# Fitting a minibinder to a bacterial DUF4878 protein

Let's begin with a histidine, the only one in our binding site. It sits in a loop of the target, a bacterial DUF4878 domain-containing protein, between a helical stretch and a group of strands.

Here is the target: MKISRLKTKITLLSSLFLLLISCGHRNSPEGVAEEFLFRYFIELNQRGALELSTGLATDKLNKEIELTQNIRMLPNLDLAQHKPFLDYELVNRQNRGENSVTFFYDVTIESKNGEDYKRELILTTILLNDEWKVNNFDTFLK

And here is our starting minibinder, 81 residues long: DDILDDYDPDDPDDDPIVSLSDSDTGASVNIMLPRGGSKTYRKAIRKAKERGLTEEEGIVELVTALLLKNPKIVYFIFKND

Co-folded model of the target and the binder:
Amino acid sequence: MKISRLKTKITLLSSLFLLLISCGHRNSPEGVAEEFLFRYFIELNQRGALELSTGLATDKLNKEIELTQNIRMLPNLDLAQHKPFLDYELVNRQNRGENSVTFFYDVTIESKNGEDYKRELILTTILLNDEWKVNNFDTFLK
Amino acid sequence: DDILDDYDPDDPDDDPIVSLSDSDTGASVNIMLPRGGSKTYRKAIRKAKERGLTEEEGIVELVTALLLKNPKIVYFIFKND
């Protein structure tokens, strides 16, 4: 009876599944940028965005968490339910060699009274230890 | 004296976006207050300063009070340069 072959097949399937999950959004600069923005703008989840970040982006996110920490500790608060409608659209990218890509987004924020606030977002990614990471992000008035 | 006692949602002079920011990192968090919040914002800052608190601590207290009183407050986080 070859129980070891079944155990091996299950282990191989589990390892393949975990590898696919681990590589999904960190294999490309586009993927990490989009996942960062989803966590940051849609989920309002700075801690989740930190997992995808390095450099100045990490410093900014840690400070944002610190600045909002007392608000975030309120019981039963889900920040994602307390955001304006927000949309972002990729409008340009610039390769800065093989290990760095800069992305440009148009961001539209709808206020409660229906007025739109428009920003440009510039997001930089770098390849670090075989993983793409968000190195910095900046918003500007258009 | 509750910082929300002067809250008037019909105040025509109101369009408040307030910022929590850090000059060292350039990090900032913008918070959109509900309509009618401008007088309440000014009161919150004045009361914070009377207590020896920073303006940022006053903004946090205001946002906390607004969220506890009315959980449907809309706000957002973005960097503003």

Every structure and binding effect here is computed rather than measured, so any may be mistaken. Each round changes the best binder so far, the incumbent.

## Round 1: D22E+V74Q+K79E

Asp22, in the binder's first strand, makes a salt bridge with target Lys63. Among its loop residues, Val74 grazes target His82, and Lys79 pairs with target Asp138 while lying near Lys60.

The combination is predicted to be strongly deleterious, and no reliable pose emerges. Reversing the charge at 79 may turn attraction to Asp138 into repulsion.

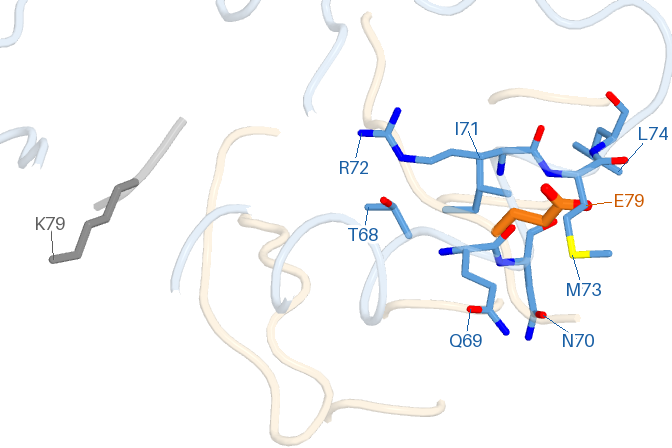
K79E on the earlier pose, with the old side chain gray, the new one orange, and target Thr68 through Leu74 blue. Dashes in these pictures mark polar contacts in a single prediction; the text counts only contacts that most of the models share.

## Round 2: T25Y+V74E

Both loop residues touch the target lightly: Thr25 at Asp59, Lys60 and Lys63, and Val74 at His82.

This pair is predicted to be deleterious. The binder's placement becomes uncertain, which such faint contacts do little to explain.

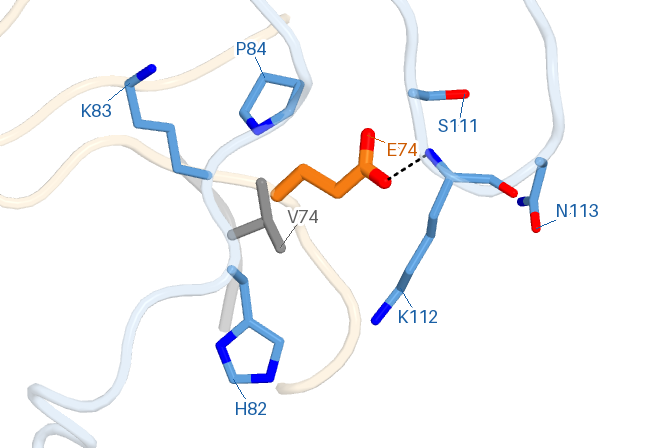
V74E near target His82, Lys83 and Lys112.

## Round 3: D22R+I31A

Now we reverse the charge facing target Lys63 and shorten Ile31, which brushes target Ile71 from the second strand.

The predicted effect is strongly deleterious, with no dependable pose. Arginine may repel the lysine, and alanine may weaken the strand's packing.

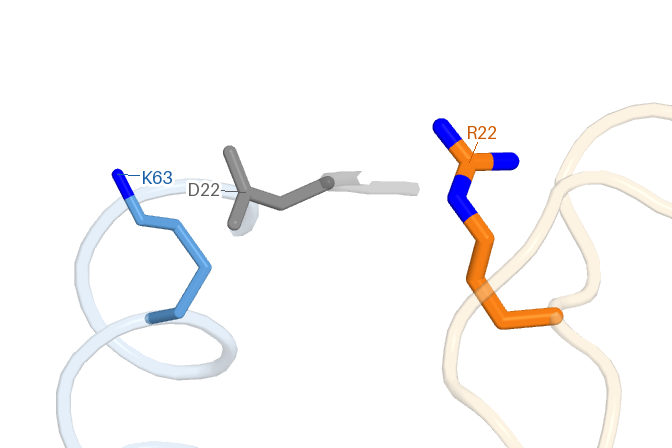
D22R on the earlier pose, beside target Lys63.

## Round 4: L20K+E56R+P71T

Leu20, in the first strand, rests against target Leu67, which Glu56 grazes from the second helix. The backbone of loop residue Pro71 hydrogen-bonds to target His82.

Together these changes are predicted to be deleterious. The pose is unresolved, perhaps partly because a charged lysine suits Leu67 poorly.

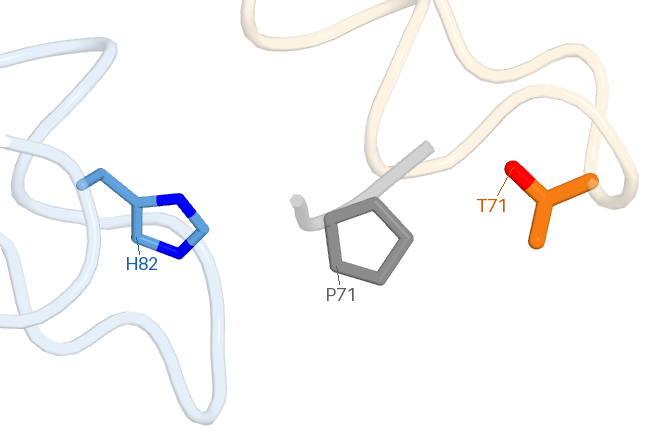
P71T on the earlier pose, beside target His82.

## Round 5: N30H+T64V

Asn30, in the second strand, has no lasting target contact. Thr64, in the second helix, leans on target Leu74.

The pair is predicted to be beneficial and gives us a new incumbent. His30 finds no steady partner, while Val64 touches target Ile71 as well as Leu74. Trading a hydroxyl for a methyl plausibly suits this hydrophobic patch, although neither change is tested alone.

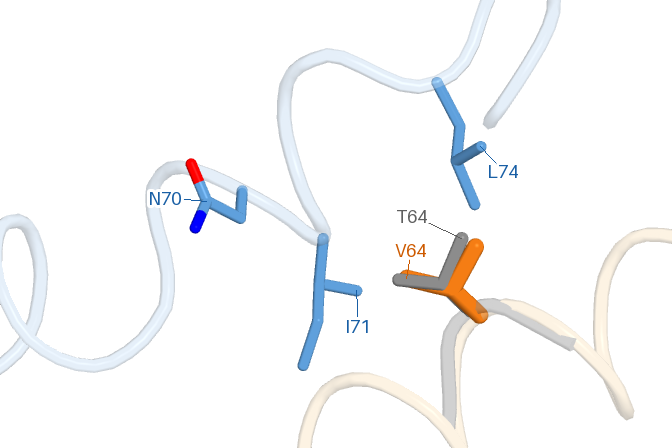
T64V with target Asn70, Ile71 and Leu74.

## Round 6: D15F+P71L+F76Y

Look next at the binder's loops. Asp15 hydrogen-bonds to the target backbone at Lys112 and Asn113, Pro71 now only skims target His82, and Phe76 lies against target Pro84 and Ile109.

The set is predicted to be strongly deleterious, leaving no convincing pose. Tyrosine's hydroxyl may be unwelcome among nonpolar neighbors, and losing proline may loosen the loop.

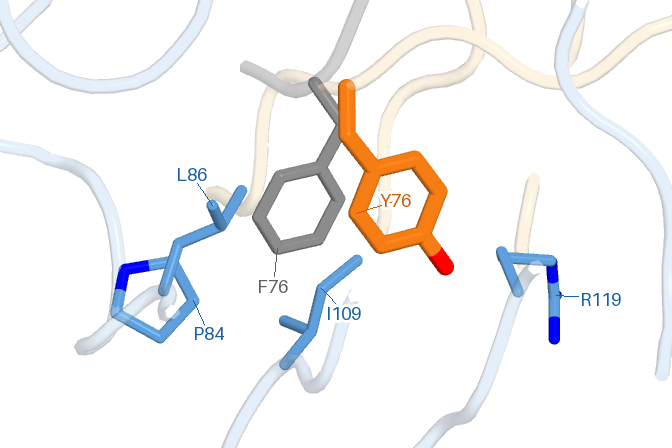
F76Y among target Pro84, Leu86, Ile109 and Arg119.

## Round 7: D15L+Y75K+F76Y

Asp15 and Phe76 start from those same contacts. Their fellow loop residue Tyr75 touches target Leu79 and shares a backbone hydrogen bond with His82.

Again the predicted effect is strongly deleterious, without a settled pose. F76Y is a common suspect, but losing the ring at 75 could also matter.

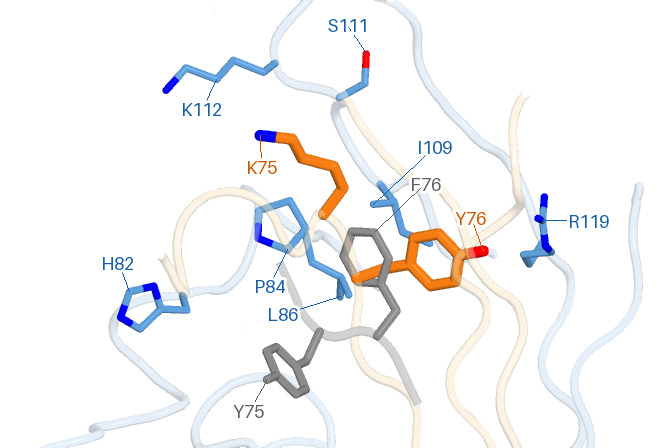
Y75K+F76Y on the earlier pose, near target His82, Pro84 and Ile109.

## Round 8: Y75N+F76L

Here we remove both rings, one touching target Leu79, the other Pro84 and Ile109.

Doing so is predicted to be strongly deleterious. No clear pose survives, suggesting that at least one of these aromatic side chains anchors the loop.

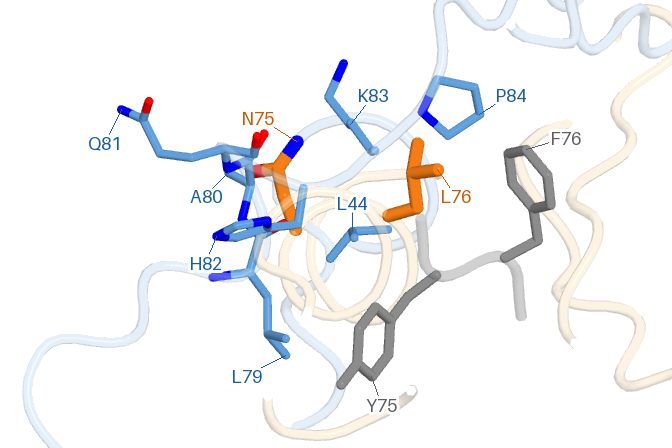
Y75N+F76L on the earlier pose, near target Leu79, His82 and Pro84.

## Round 9: L53E+L67F

Loop residue Leu53 has no steady target partner. The binder's own Leu67, in the second helix, nestles against target Leu74 and Leu77.

These changes are predicted to be deleterious. Phe67 keeps both partners and adds target His82, but Val64 loses target Ile71, Leu68 loses target Leu74, and Lys79 approaches the like-charged target Arg119. The larger ring may disturb the helix's fit.

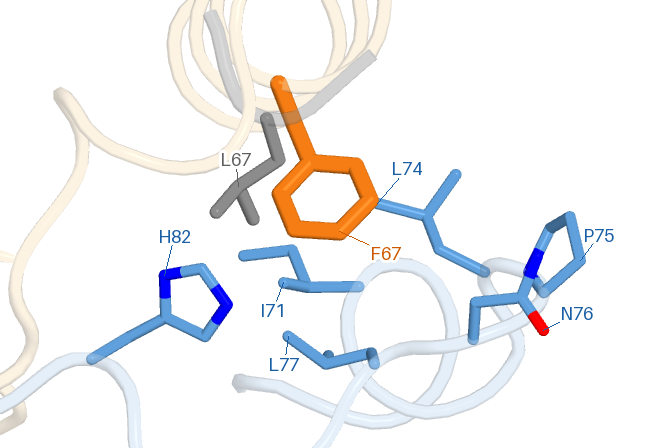
L67F with target Leu74, Leu77 and His82.

## Round 10: P16T+T40A+I73N

Neither Pro16, in a loop, nor Thr40, in the first helix, steadily touches the target. Loop residue Ile73 just reaches target His82.

The trio is predicted to be beneficial, so we carry it forward. Thr16 and Ala40 remain unengaged, and Asn73 grazes target Lys112. The contacts don't explain the gain.

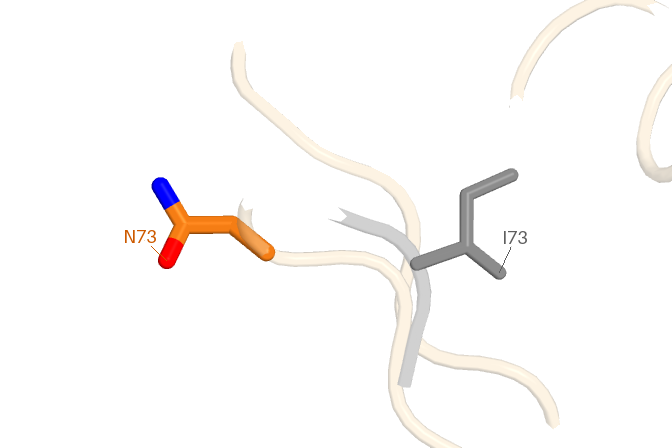
I73N, with the old binder laid onto the new pose and no target residue close enough to draw.

## Round 11: L33Q+N73D

Both loop positions meet target Lys112: Leu33 through a backbone hydrogen bond, Asn73 only lightly.

The predicted result is strongly deleterious. Neither replacement holds a target contact, and the second helix loses some packing against target Ile71 and Leu74. Leucine may help position its loop, and aspartate gains no salt bridge to compensate.

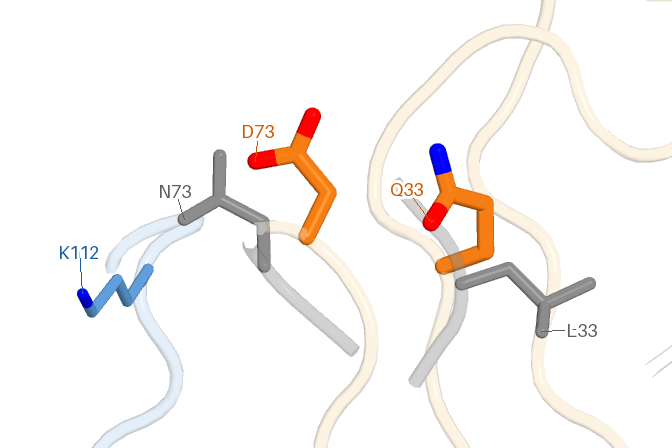
L33Q+N73D with target Lys112.

## Round 12: L33F+K79M+N80R

Leu33 starts with that same backbone bond. In the binder's tail, Lys79 lies near target Arg119, while Asn80 hydrogen-bonds to target Lys60 and Thr139 and touches Phe137.

This combination is predicted to be deleterious. Met79 settles against target Ile109, Arg119 and Thr139, and Arg80 pairs with target Asp138. However, Arg80 also faces the positive Lys60, and Phe33 loses the backbone bond. Those costs may outweigh the gains.

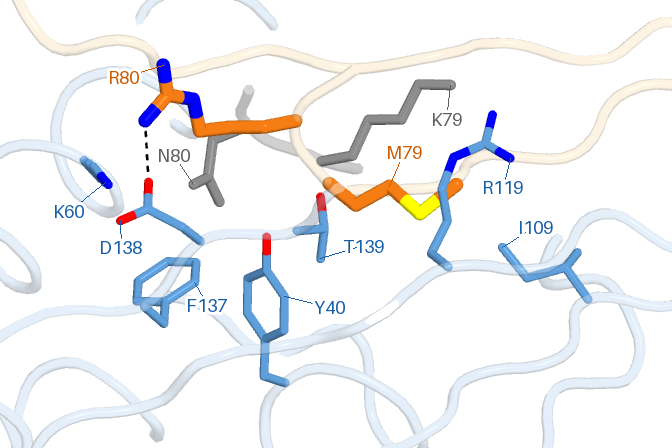
K79M+N80R near target Lys60, Arg119, Asp138 and Thr139.

## Round 13: D15L+S23A+I77P

All three sit in loops. Asp15 hydrogen-bonds to target Asn113, Ser23 has no regular partner, and Ile77 now covers target Pro84 and Ile109.

The changes are predicted to be beneficial, and this becomes the incumbent. Leu15 and Ala23 make no steady contact, and Pro77 merely brushes target Leu44. But the pose shifts: Val29 gains target Glu64, Met32 target Ile109, and Glu56 target Leu67, while backbone bonds to His82 disappear. Proline may redirect the tail, though we cannot separate its contribution.

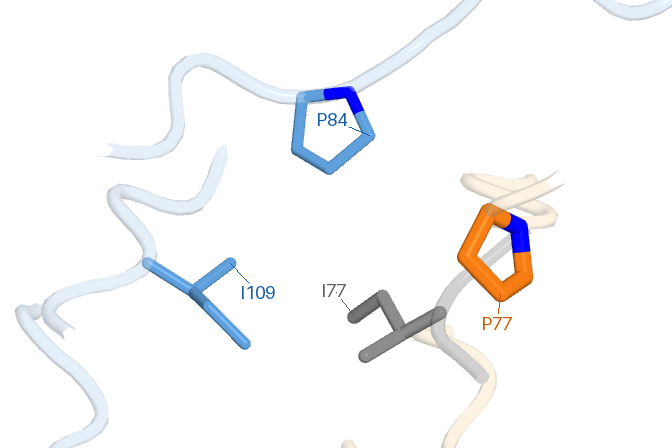
I77P with target Pro84 and Ile109.

## Round 14: L20M+M32F+F76S

Leu20 still meets target Leu67, and second-strand Met32 spans target Ile109, Ser111 and Tyr117. Phe76 now sits among target Thr68, Ile71, Arg72 and Leu79.

Replacing them is predicted to be strongly deleterious, and the pose becomes unreliable. Serine probably cannot fill the ring's space, while phenylalanine at 32 may fit less easily than flexible methionine.

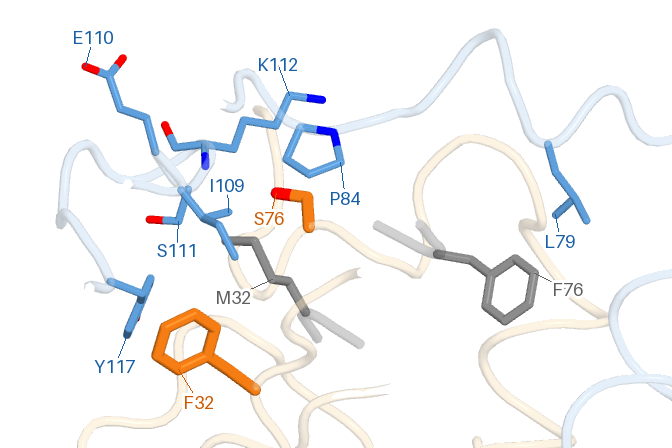
M32F+F76S on the earlier pose, with target Leu79, Ile109 and Tyr117.

## Round 15: D22W+P71I

Asp22 lies against target Lys63, and Pro71 against target Leu77 and His82.

For this pair the predicted effect is strongly deleterious, with no trustworthy pose. Tryptophan removes a complementary charge and isoleucine frees a constrained backbone; either could be responsible.

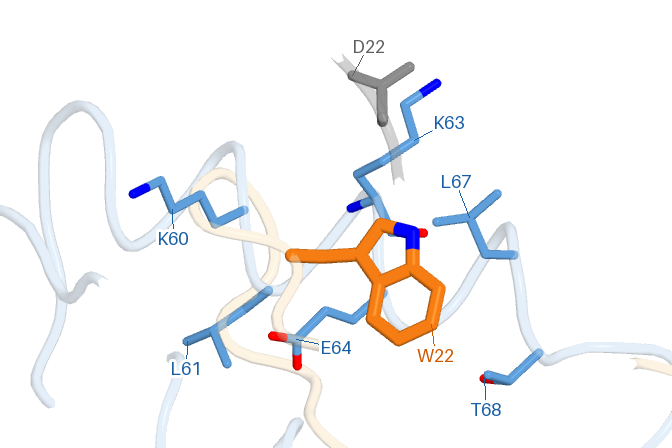
D22W on the earlier pose, near target Lys60, Lys63 and Leu67.

## Round 16: I17Q+E56K+V60M

First-strand Ile17 touches target Tyr117. Along the second helix, Glu56 meets target Leu67 and Val60 target Ile71.

The set is predicted to be deleterious. Gln17 instead hydrogen-bonds to target Arg119, and Lys56 and Met60 keep their partners. Farther along the helix, binder Val64 and Leu67 both lose target Leu74, perhaps displaced by the longer methionine.

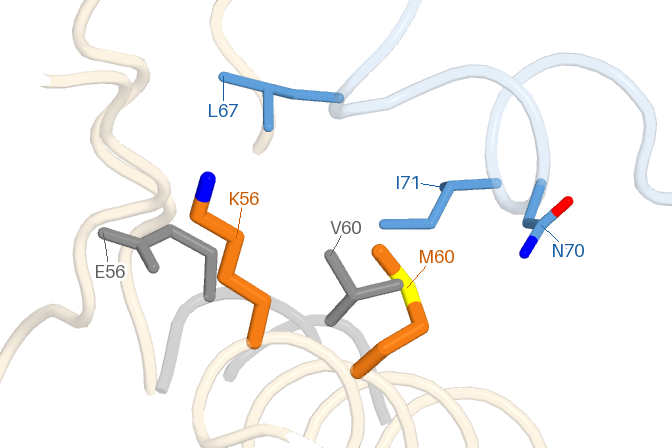
E56K+V60M with target Leu67, Asn70 and Ile71.

## The final design: D15L+P16T+S23A+N30H+T40A+T64V+I73N+I77P

Our overall best comes from round 13 and is predicted to bind far better than the start: DDILDDYDPDDPDDLTIVSLSDADTGASVHIMLPRGGSKAYRKAIRKAKERGLTEEEGIVELVVALLLKNPKNVYFPFKND

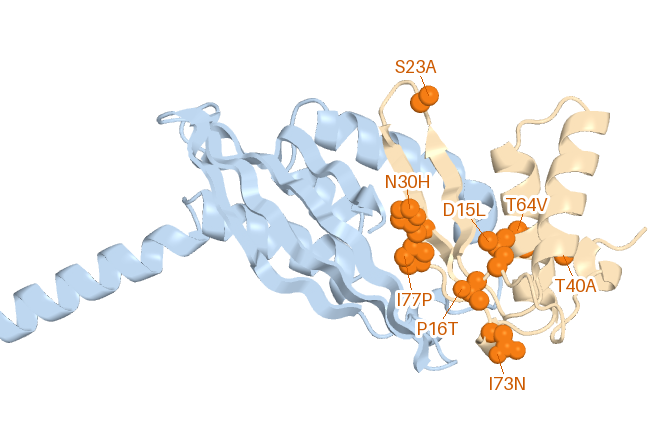
The final complex, with the target pale blue, the binder pale orange, and changed side chains as orange spheres.

So what does this target want? The predictions favor compact aliphatic side chains at binder positions 60, 63, 64 and 67, facing target Ile71, Leu74 and Leu77. On the strands, they favor keeping hydrophobic Ile17, Leu20 and Met32 against target Tyr117, Leu67 and Ile109, with a small acid at 22 beside target Lys63.

In the binder's loops, they favor Leu33, Pro71 and the aromatic pair Tyr75 and Phe76. The modelled tail adds polar anchors: Asn80 bonds to the target backbone, and Asp81 pairs with target Arg47 and Arg72.

They disfavor bulkier residues on the helix's contact face, charge reversals at salt bridges, and loss of the loop's rings. Because every round combines changes, each of these preferences remains an inference.